# Shaping a minibinder against a Moraxella ACP-like domain

The target, an ACP-like domain-containing protein from Moraxella: MKALKTIAPVLALGLAFAGTAHAQTMDARQADATATKVRQVTYQCNAGGRVTVNFGFNKHNLPTFAEARLGGKTRFLPINLAESDSMDTNFGDENSWNISTDALTLSNYHKSSLMVQDSDANIAYKNCRVVSTKRIKG

The starting binder, 65 residues long: MTAEEVKELYRITKKILLKAQRKAKKSGGSSKPTKIIQELLMILLAIFRELLPEVEEEERRRRRQ

The predicted pose of the binder on its target:
């Protein structure tokens, strides 16, 4: 872990201009550590049924991660800034499960849409409506 | 066409484009036909982006009736 701490600052300074394959998602420790607020949202979906997602938000009320039990495992999916834009927010990278929402903030999470894709990009949940929310932290 | 369908199409189209771009980056570039397909996908994304607010407004109008 300490070697990774030393290397991470150097990569950040380099701005990743080398064109190497880099992580599409925020570092998981950073995504967790910067989340000052956590909201749990339960959805009922026309495809996939019921799913519960914990969303983390930073001090600026912007999302940093989504966490859910998917495919029998609890999966922590940091925000994917490369895939996210003004139309949608995405969590997880190309080779993992992916959670997609509207452009998510602390002000709209209770009514945002959801789509979930598994690691093979099959749609596991879609056409989801919020049925309940719960404040977990902050 | 519903707002939910527009959002779904946007997300799927974006994933296809980004996967193609990442594959091209790994392979050191794209062929000309592949670049044309990527440009078409970018046009589709722009269309869905412009379409969504129009569809959302129409849905709001229908709910008032």
């Amino acid at each position: 872990m300490k070697a990774l701490k030393t290397i991470a600052p150097v990569l950040a300074l380099g701005l990743a201009f080398a064109g190497t394959a880099h992580a599409q998602t925020m570092d998981a420790r950073q995504a967790d550590a910067t989340a000052t607020k956590v909201r749990q949202v339960t959805y009922q979906c026309n495809a996939g049924g019921r799913v519960t997602v914990n969303f983390g938000f930073n001090k600026h009320n912007l999302p940093t991660f989504a966490e859910a039990r998917l495919g029998g495992k609890t999966r922590f999916l940091p925000i994917n800034l490369a895939e996210s834009d003004s139309m949608d927010t995405n969590f997880g990278d190309e080779n993992s499960w992916n959670i997609s929402t509207d452009a998510l903030t602390l002000s709209n999470y209770h009514k945002s849409s959801l789509m979930v894709q598994d690691s093979d990009a099959n749609i596991a949940y879609k056409n989801c409506r919020v049925v309940s929310t719960k404040r977990i932290k902050g | 066409m519903t707002a939910e369908e527009v959002k779904e199409l946007y997300r799927i189209t974006k994933k296809i484009l980004l996967k193609a771009q990442r594959k091209a980056k790994k392979s050191g570039g794209s062929s000309k036909p592949t670049k044309i397909i990527q440009e078409l996908l970018m046009i589709l994304l722009a269309i869905f982006r412009e379409l969504l607010p129009e569809v959302e407004e129409e849905e709001r109008r229908r709910r008032r009736q």

The site spans strands and loops rich in acidic side chains, including target Glu83, Asp85, Asp88, Glu94 and Asp102. The binder's helix 1 faces them with Lys7, Arg11, Lys14, Lys15 and Arg22, while its helix 2 rests Arg49 and Leu52 against target Met87. All structures and binding outcomes here are predicted, and none is measured.

Mutations always refer to the binder. Each variant is built on, and compared with, the current lead, meaning the best design so far.

## The charged face of helix 1

Q: Does the Lys7→Arg + Lys15→Glu variant bind less well than the starting design?

A: Yes, far less well in the prediction. Binder Lys7 normally pairs with target Asp102, and binder Lys15 with target Glu83. The variant cannot be placed reliably. Arginine keeps the charge, so the likelier culprit is glutamate facing another acid.

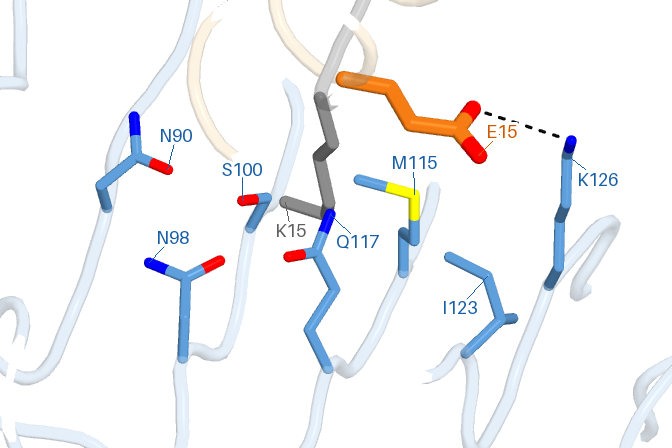
Lys15→Glu near target Asn98 and Gln117, with the old side chain gray, the new one orange and target residues blue. Throughout, dashed lines are the polar contacts of just the one model drawn; the description keeps to bonds found in a majority of the models.

Q: Should Lys7→Arg + Arg22→Phe be considered a gain-of-binding variant?

A: No, it is predicted to lose binding heavily, and no convincing complex emerges. Phenylalanine cannot keep binder Arg22's salt bridge to target Glu94. Since both variants so far share Lys7→Arg, that mutation is also under suspicion.

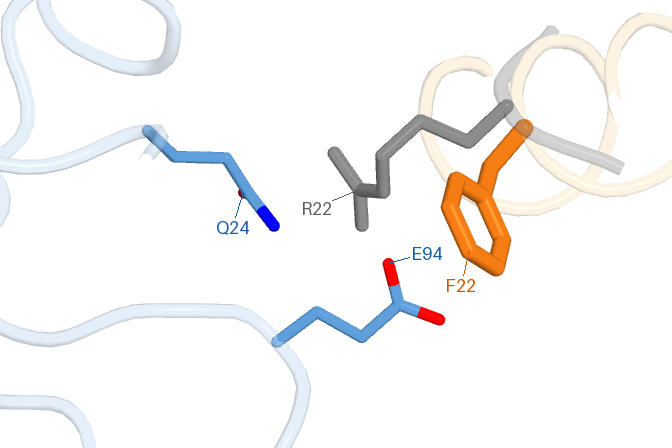
Arg22→Phe beside target Gln24 and Glu94, overlaid on the earlier pose.

Q: Should we worry that Lys19→Tyr + Leu52→Phe might wreck binding?

A: Yes, predicted binding worsens sharply. Binder Lys19 only grazes target Ala121, while binder Leu52 rests on target Met87. The rings may be too bulky, but without a dependable pose the cause stays open.

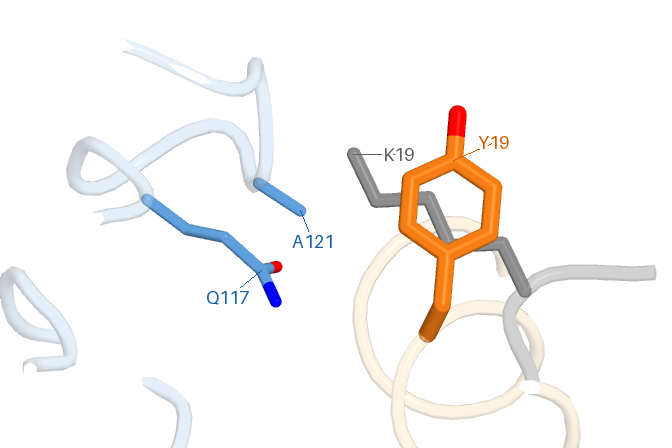
Lys19→Tyr near target Gln117 and Ala121.

Q: What does Glu4→Asp + Glu8→Lys do to affinity?

A: It greatly lowers predicted affinity and leaves the pose uncertain. Binder Glu4 hardly reaches the target, but binder Glu8 forms a salt bridge with target Lys126. Lysine plausibly turns that attraction into repulsion. The starting design remains the current lead.

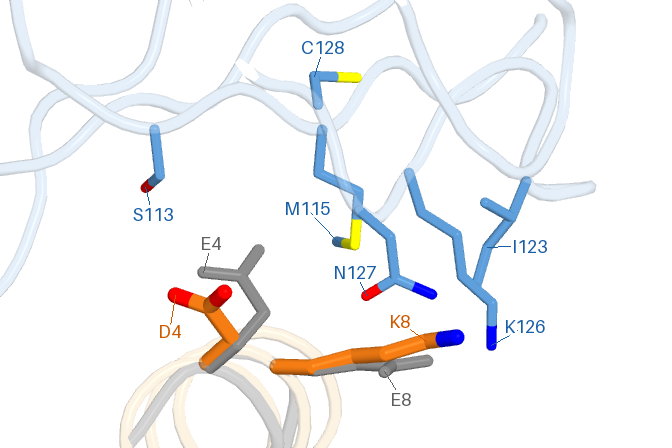
Glu4→Asp + Glu8→Lys near target Lys126 and Asn127, overlaid on the earlier pose.

## Helix 2 and its partner helix

Q: Is Leu45→Phe affinity-enhancing, affinity-reducing or affinity-neutral?

A: Affinity-enhancing, by prediction, and it becomes the current lead. Leucine at this helix 2 position has no lasting target contact. Phenylalanine reaches target Val10, Leu11, Asp85 and Met87, as the pose shifts and binder Arg49 slips away from Met87. The larger ring probably buries nonpolar surface that leucine leaves exposed, and as the only mutation it earns the credit.

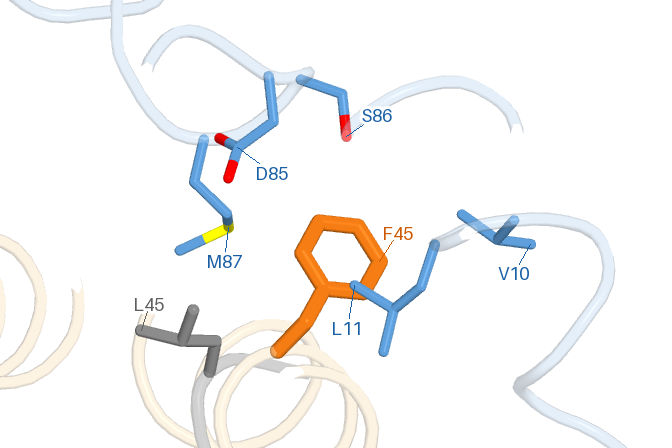
Leu45→Phe among target Val10, Leu11, Asp85 and Met87, with the old binder overlaid on the new pose.

Q: What is the verdict on Phe48→Tyr + Arg49→Leu?

A: Strongly detrimental in the prediction, with no trustworthy pose. Both original residues only brush target Met87 in the current lead, so their contacts do not explain a loss this large.

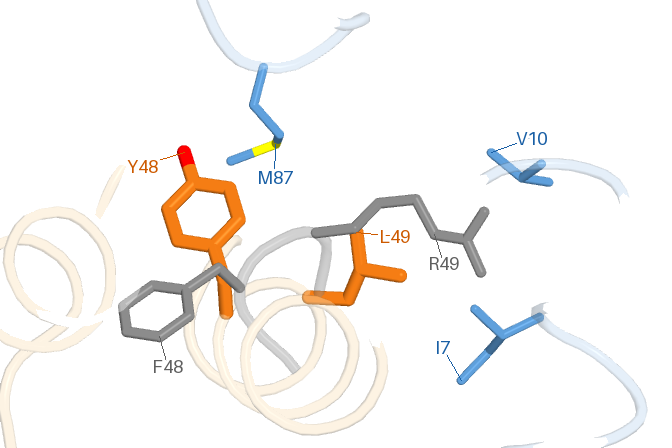
Phe48→Tyr + Arg49→Leu near target Ile7, Val10 and Met87, overlaid on the earlier pose.

Q: Does Arg22→His + Leu41→Asp bind less well than the current lead?

A: Yes, modelled binding is far poorer and the placement is unreliable. Binder Arg22 pairs with target Glu83 and Glu94, and binder Leu41 lies against target Leu15. Mostly neutral histidine would weaken the pairing, while aspartate would put a charge against a hydrophobic partner. Either could be responsible.

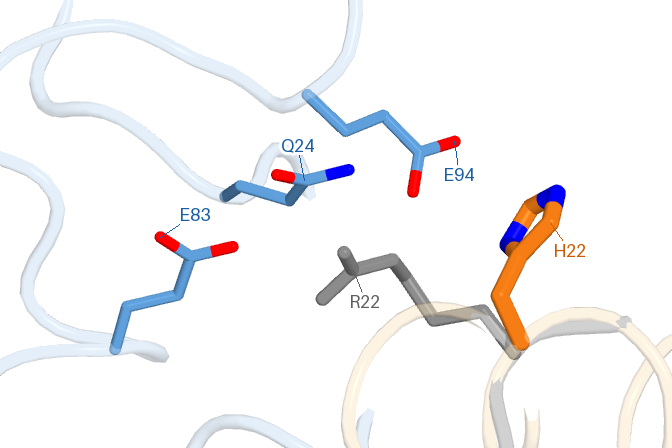
Arg22→His beside target Gln24, Glu83 and Glu94, overlaid on the earlier pose.

Q: Does Leu18→Tyr + Phe45→Pro count as a gain of binding?

A: No, the predicted loss is large. Tyrosine keeps binder Leu18's contact with target Glu83, but proline gives up the ring's packing and only skims target Asp85 and Met87. The pose shifts, and binder Glu8 loses its packing on target Met115 and Ile123. Proline, lacking a backbone amide hydrogen, may also distort helix 2.

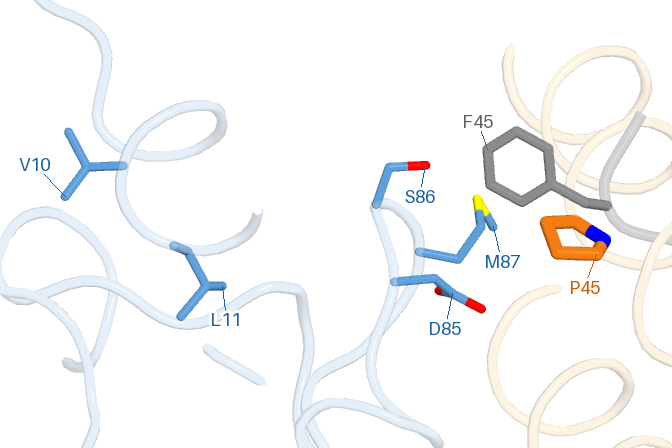
Phe45→Pro among target Val10, Leu11, Asp85 and Met87.

Q: Is there reason to fear for binding with Lys7→Leu + Lys15→Asp?

A: Yes, binding is expected to worsen greatly, and no clear pose appears. The binder's two lysines pair with target Asp102 and Glu83 respectively, and Lys15 also hydrogen-bonds to target Asn90 and Asn98. Removing one positive charge and reversing another probably spoils the match to this acidic surface.

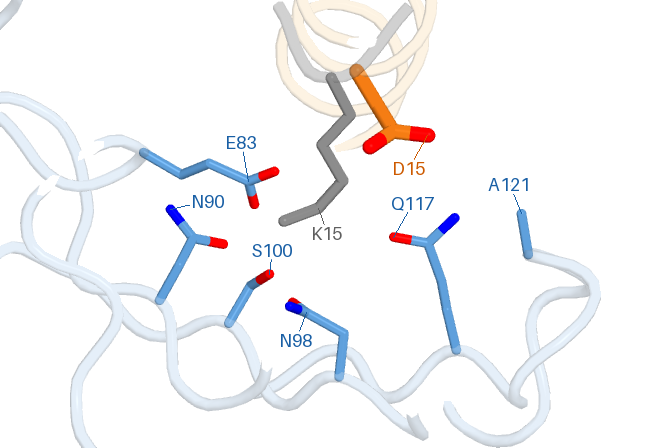
Lys15→Asp near target Glu83, Asn90 and Asn98, overlaid on the earlier pose.

Q: How does Arg11→His + Leu52→Ile change affinity?

A: Computed affinity falls steeply, without a credible complex. Binder Arg11 bridges to target Asp88 and Asp102 and hydrogen-bonds to target Ser113 and the Thr101 backbone. Histidine is probably too short and too weakly charged to substitute, though isoleucine could also disturb the contact with target Met87.

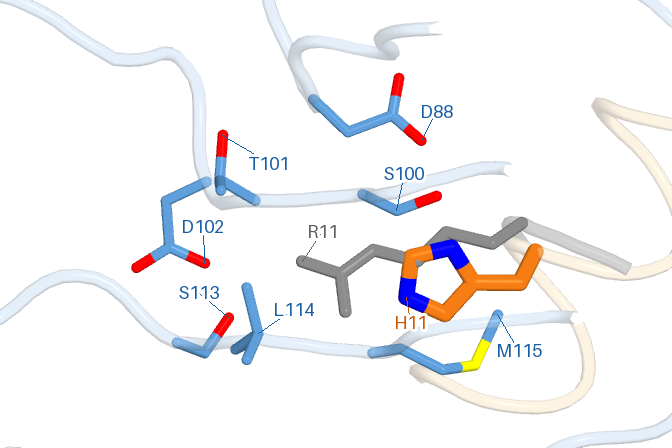
Arg11→His among target Asp88, Thr101, Asp102 and Ser113, overlaid on the earlier pose.

Q: Is Leu41→Ala + Ala46→Phe enhancing, reducing or neutral for affinity?

A: Strongly reducing, as modelled, with the pose unresolved. Binder Leu41 and Ala46 touch target Leu15 and Ile7 respectively. Shrinking one may leave a gap, while enlarging the other may cause crowding.

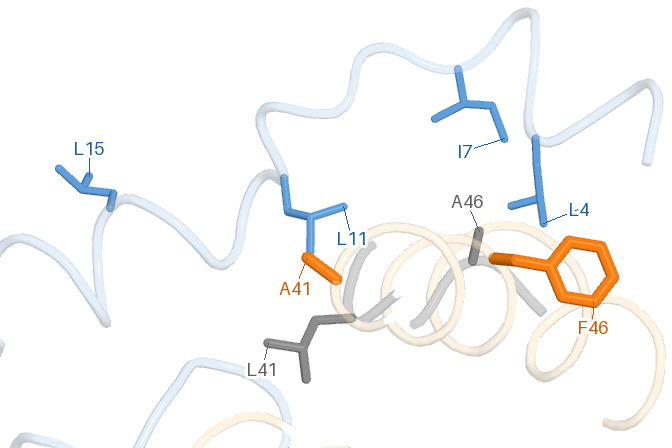
Leu41→Ala + Ala46→Phe near target Ile7, Leu11 and Leu15.

Q: How should we judge Phe48→Ser?

A: About neutral in the prediction, so it is not carried forward. Serine, like phenylalanine, scarcely meets target Met87. Elsewhere, binder Glu4 gains contact with target Asn127, and binder Phe45 with target Ile7. The ring at position 48 seems dispensable in this lead.

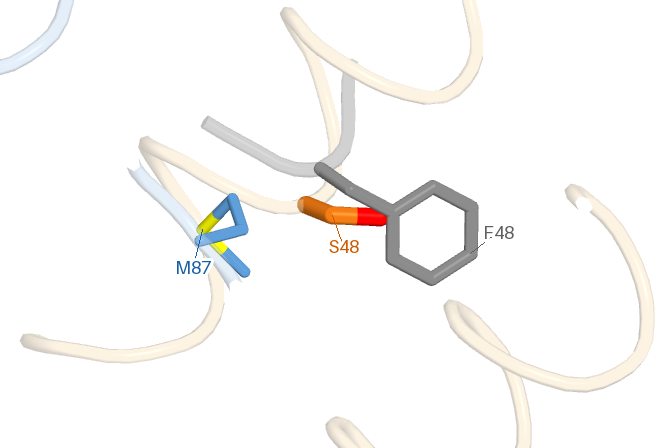
Phe48→Ser beside target Met87.

## The centre and ends of helix 1

Q: Does Glu4→Leu + Leu18→Phe bind less well than the current lead?

A: No, it is predicted to bind better, and both mutations join Phe45 in the current lead. Binder Leu4 settles against target Asn127, which glutamate hardly reaches, and binder Phe18 keeps leucine's contact with target Glu83. Binder Glu8 trades its salt bridge with target Lys126 for a hydrogen bond to the target's Asn127 backbone, and binder Arg11 loses its bridge to target Asp88. Better packing may outweigh the lost bridges, but neither mutation can be credited alone.

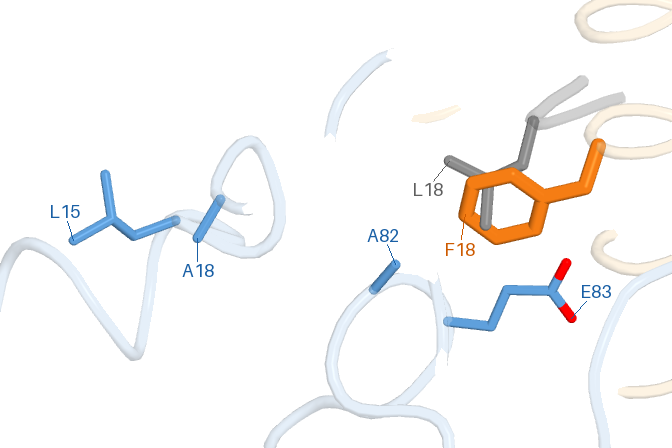
Leu18→Phe near target Ala82 and Glu83.

Q: Should we call Glu8→Asp + Arg11→Gln a gain-of-binding variant?

A: No, it loses much of its predicted binding. Binder Asp8 preserves glutamate's contacts with target Met115 and Asn127. Binder Gln11 still lies against target Ser100 and Met115, but lacks arginine's salt bridge to target Asp102 and hydrogen bonds to target Thr101 and Ser113. That missing network is the likelier cause.

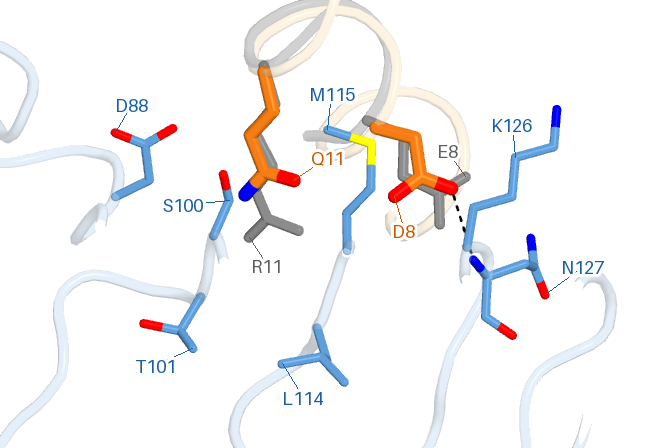
Glu8→Asp + Arg11→Gln near target Asp88, Ser100, Met115 and Asn127.

Q: Should Lys7→Tyr + Phe45→Leu make us worry about binding?

A: Yes, binding is predicted to be far worse. The pose shifts, and binder Tyr7 lies on target Met87 instead of pairing with target Asp102 as lysine does. Binder Leu45 still touches target Asp85 and Met87, but undoes an earlier improvement. Both changes may contribute.

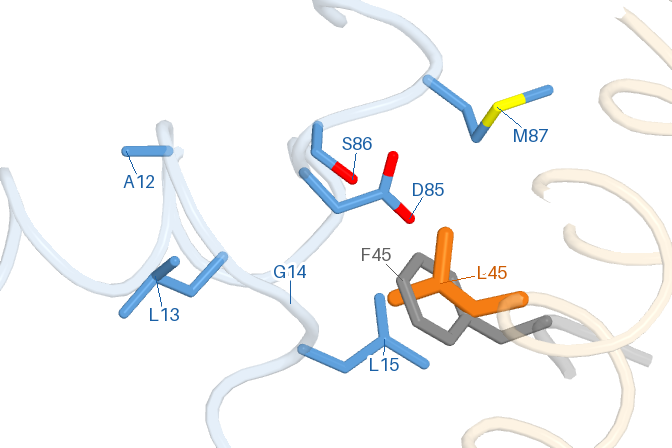
Phe45→Leu near target Leu13, Asp85 and Met87.

Q: What happens to affinity with Leu4→Phe + Lys26→Glu?

A: Predicted affinity drops. Phenylalanine loosens binder Leu4's contact with target Asn127, and glutamate forfeits binder Lys26's salt bridge to target Glu94. Binder Lys15 and Arg22 also lose their bridges to target Glu83, suggesting that the disturbance spreads along the helix.

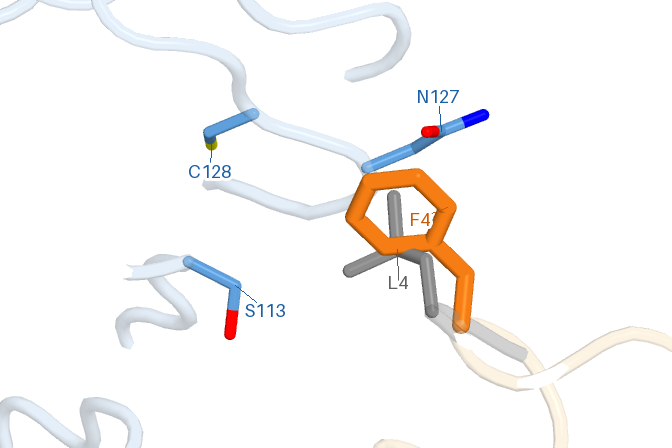
Leu4→Phe near target Ser113, Asn127 and Cys128.

Q: How should we classify Arg11→Gln + Phe48→Met: enhancing, reducing or neutral?

A: Affinity-reducing, according to the prediction. Methionine keeps the contact that binder Phe48 now makes with target Met87. Glutamine rests on target Asp88 and Ser100, again without arginine's polar network, which strengthens the inference that position 11 needs arginine.

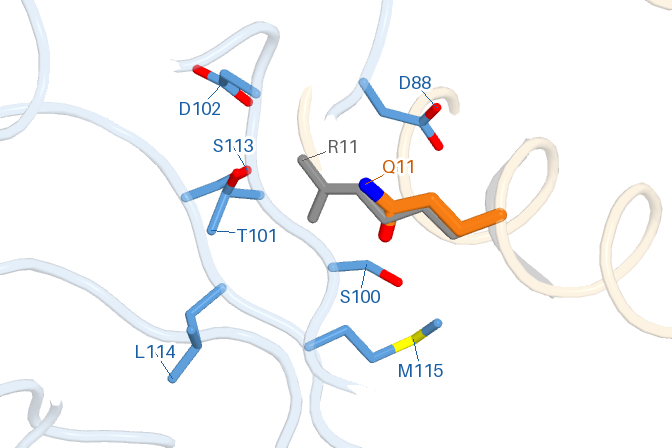
Arg11→Gln among target Asp88, Ser100, Asp102 and Ser113.

Q: What is the verdict on Gln21→Leu + Arg22→Tyr?

A: Beneficial in the prediction, and both mutations enter the current lead. Binder Leu21 just reaches target Phe17, where glutamine has no stable contact. Binder Tyr22 gives up arginine's salt bridges but lies against target Gln24 and Glu94 and hydrogen-bonds to target Glu83. Binder Lys19 also gains a hydrogen bond to the backbone of target Ser119. A ring bearing a hydroxyl may suit position 22, although tyrosine, phenylalanine and histidine each come with a second mutation, so the comparison is uncertain.

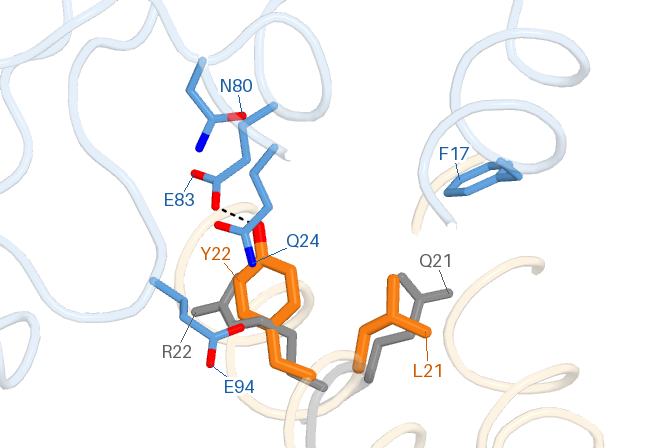
Gln21→Leu + Arg22→Tyr near target Phe17, Gln24, Glu83 and Glu94.

## The whole interface

The best design carries Glu4→Leu + Leu18→Phe + Gln21→Leu + Arg22→Tyr + Leu45→Phe. It is predicted to bind far better than the start, with a confidently modelled interface.

Its sequence: MTALEVKELYRITKKILFKALYKAKKSGGSSKPTKIIQELLMILFAIFRELLPEVEEEERRRRRQ

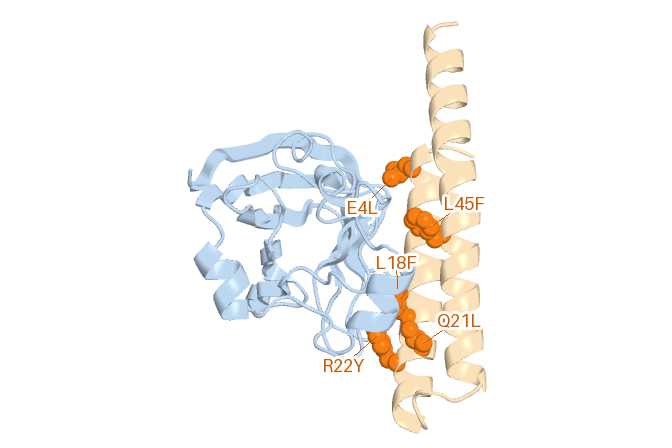
The final complex, with the target pale blue, the binder pale orange and side chains that differ from the start as orange spheres.

The predictions favor a positively charged centre on helix 1. Binder Lys7 and Arg11 pair with target Asp102, binder Lys14 with target Asp85 and Asp88, and binder Lys15 with target Glu83. Farther along, binder Lys26 meets target Glu94. Every variant altering position 7, 11, 15 or 26 fares worse, though always alongside another mutation. Binder Tyr10 and Lys14 look important from their contacts but are untested.

Around that centre, the predictions favor side chains that add packing. The clearest case is binder Phe45 against target Asp85 and Met87, although its partners in the target's N-terminal stretch vary between models. Binder Leu4 with Phe18, and Leu21 with Tyr22, are supported as pairs, while position 48 tolerates serine in the lead where it is tried.

The predictions argue against acids at binder positions 15, 26 and 41, lysine at 8, shorter side chains at 11, and proline or a return to leucine at 45. The favored binder keeps its positive charges facing the target's acids and adds nonpolar and aromatic contact around them.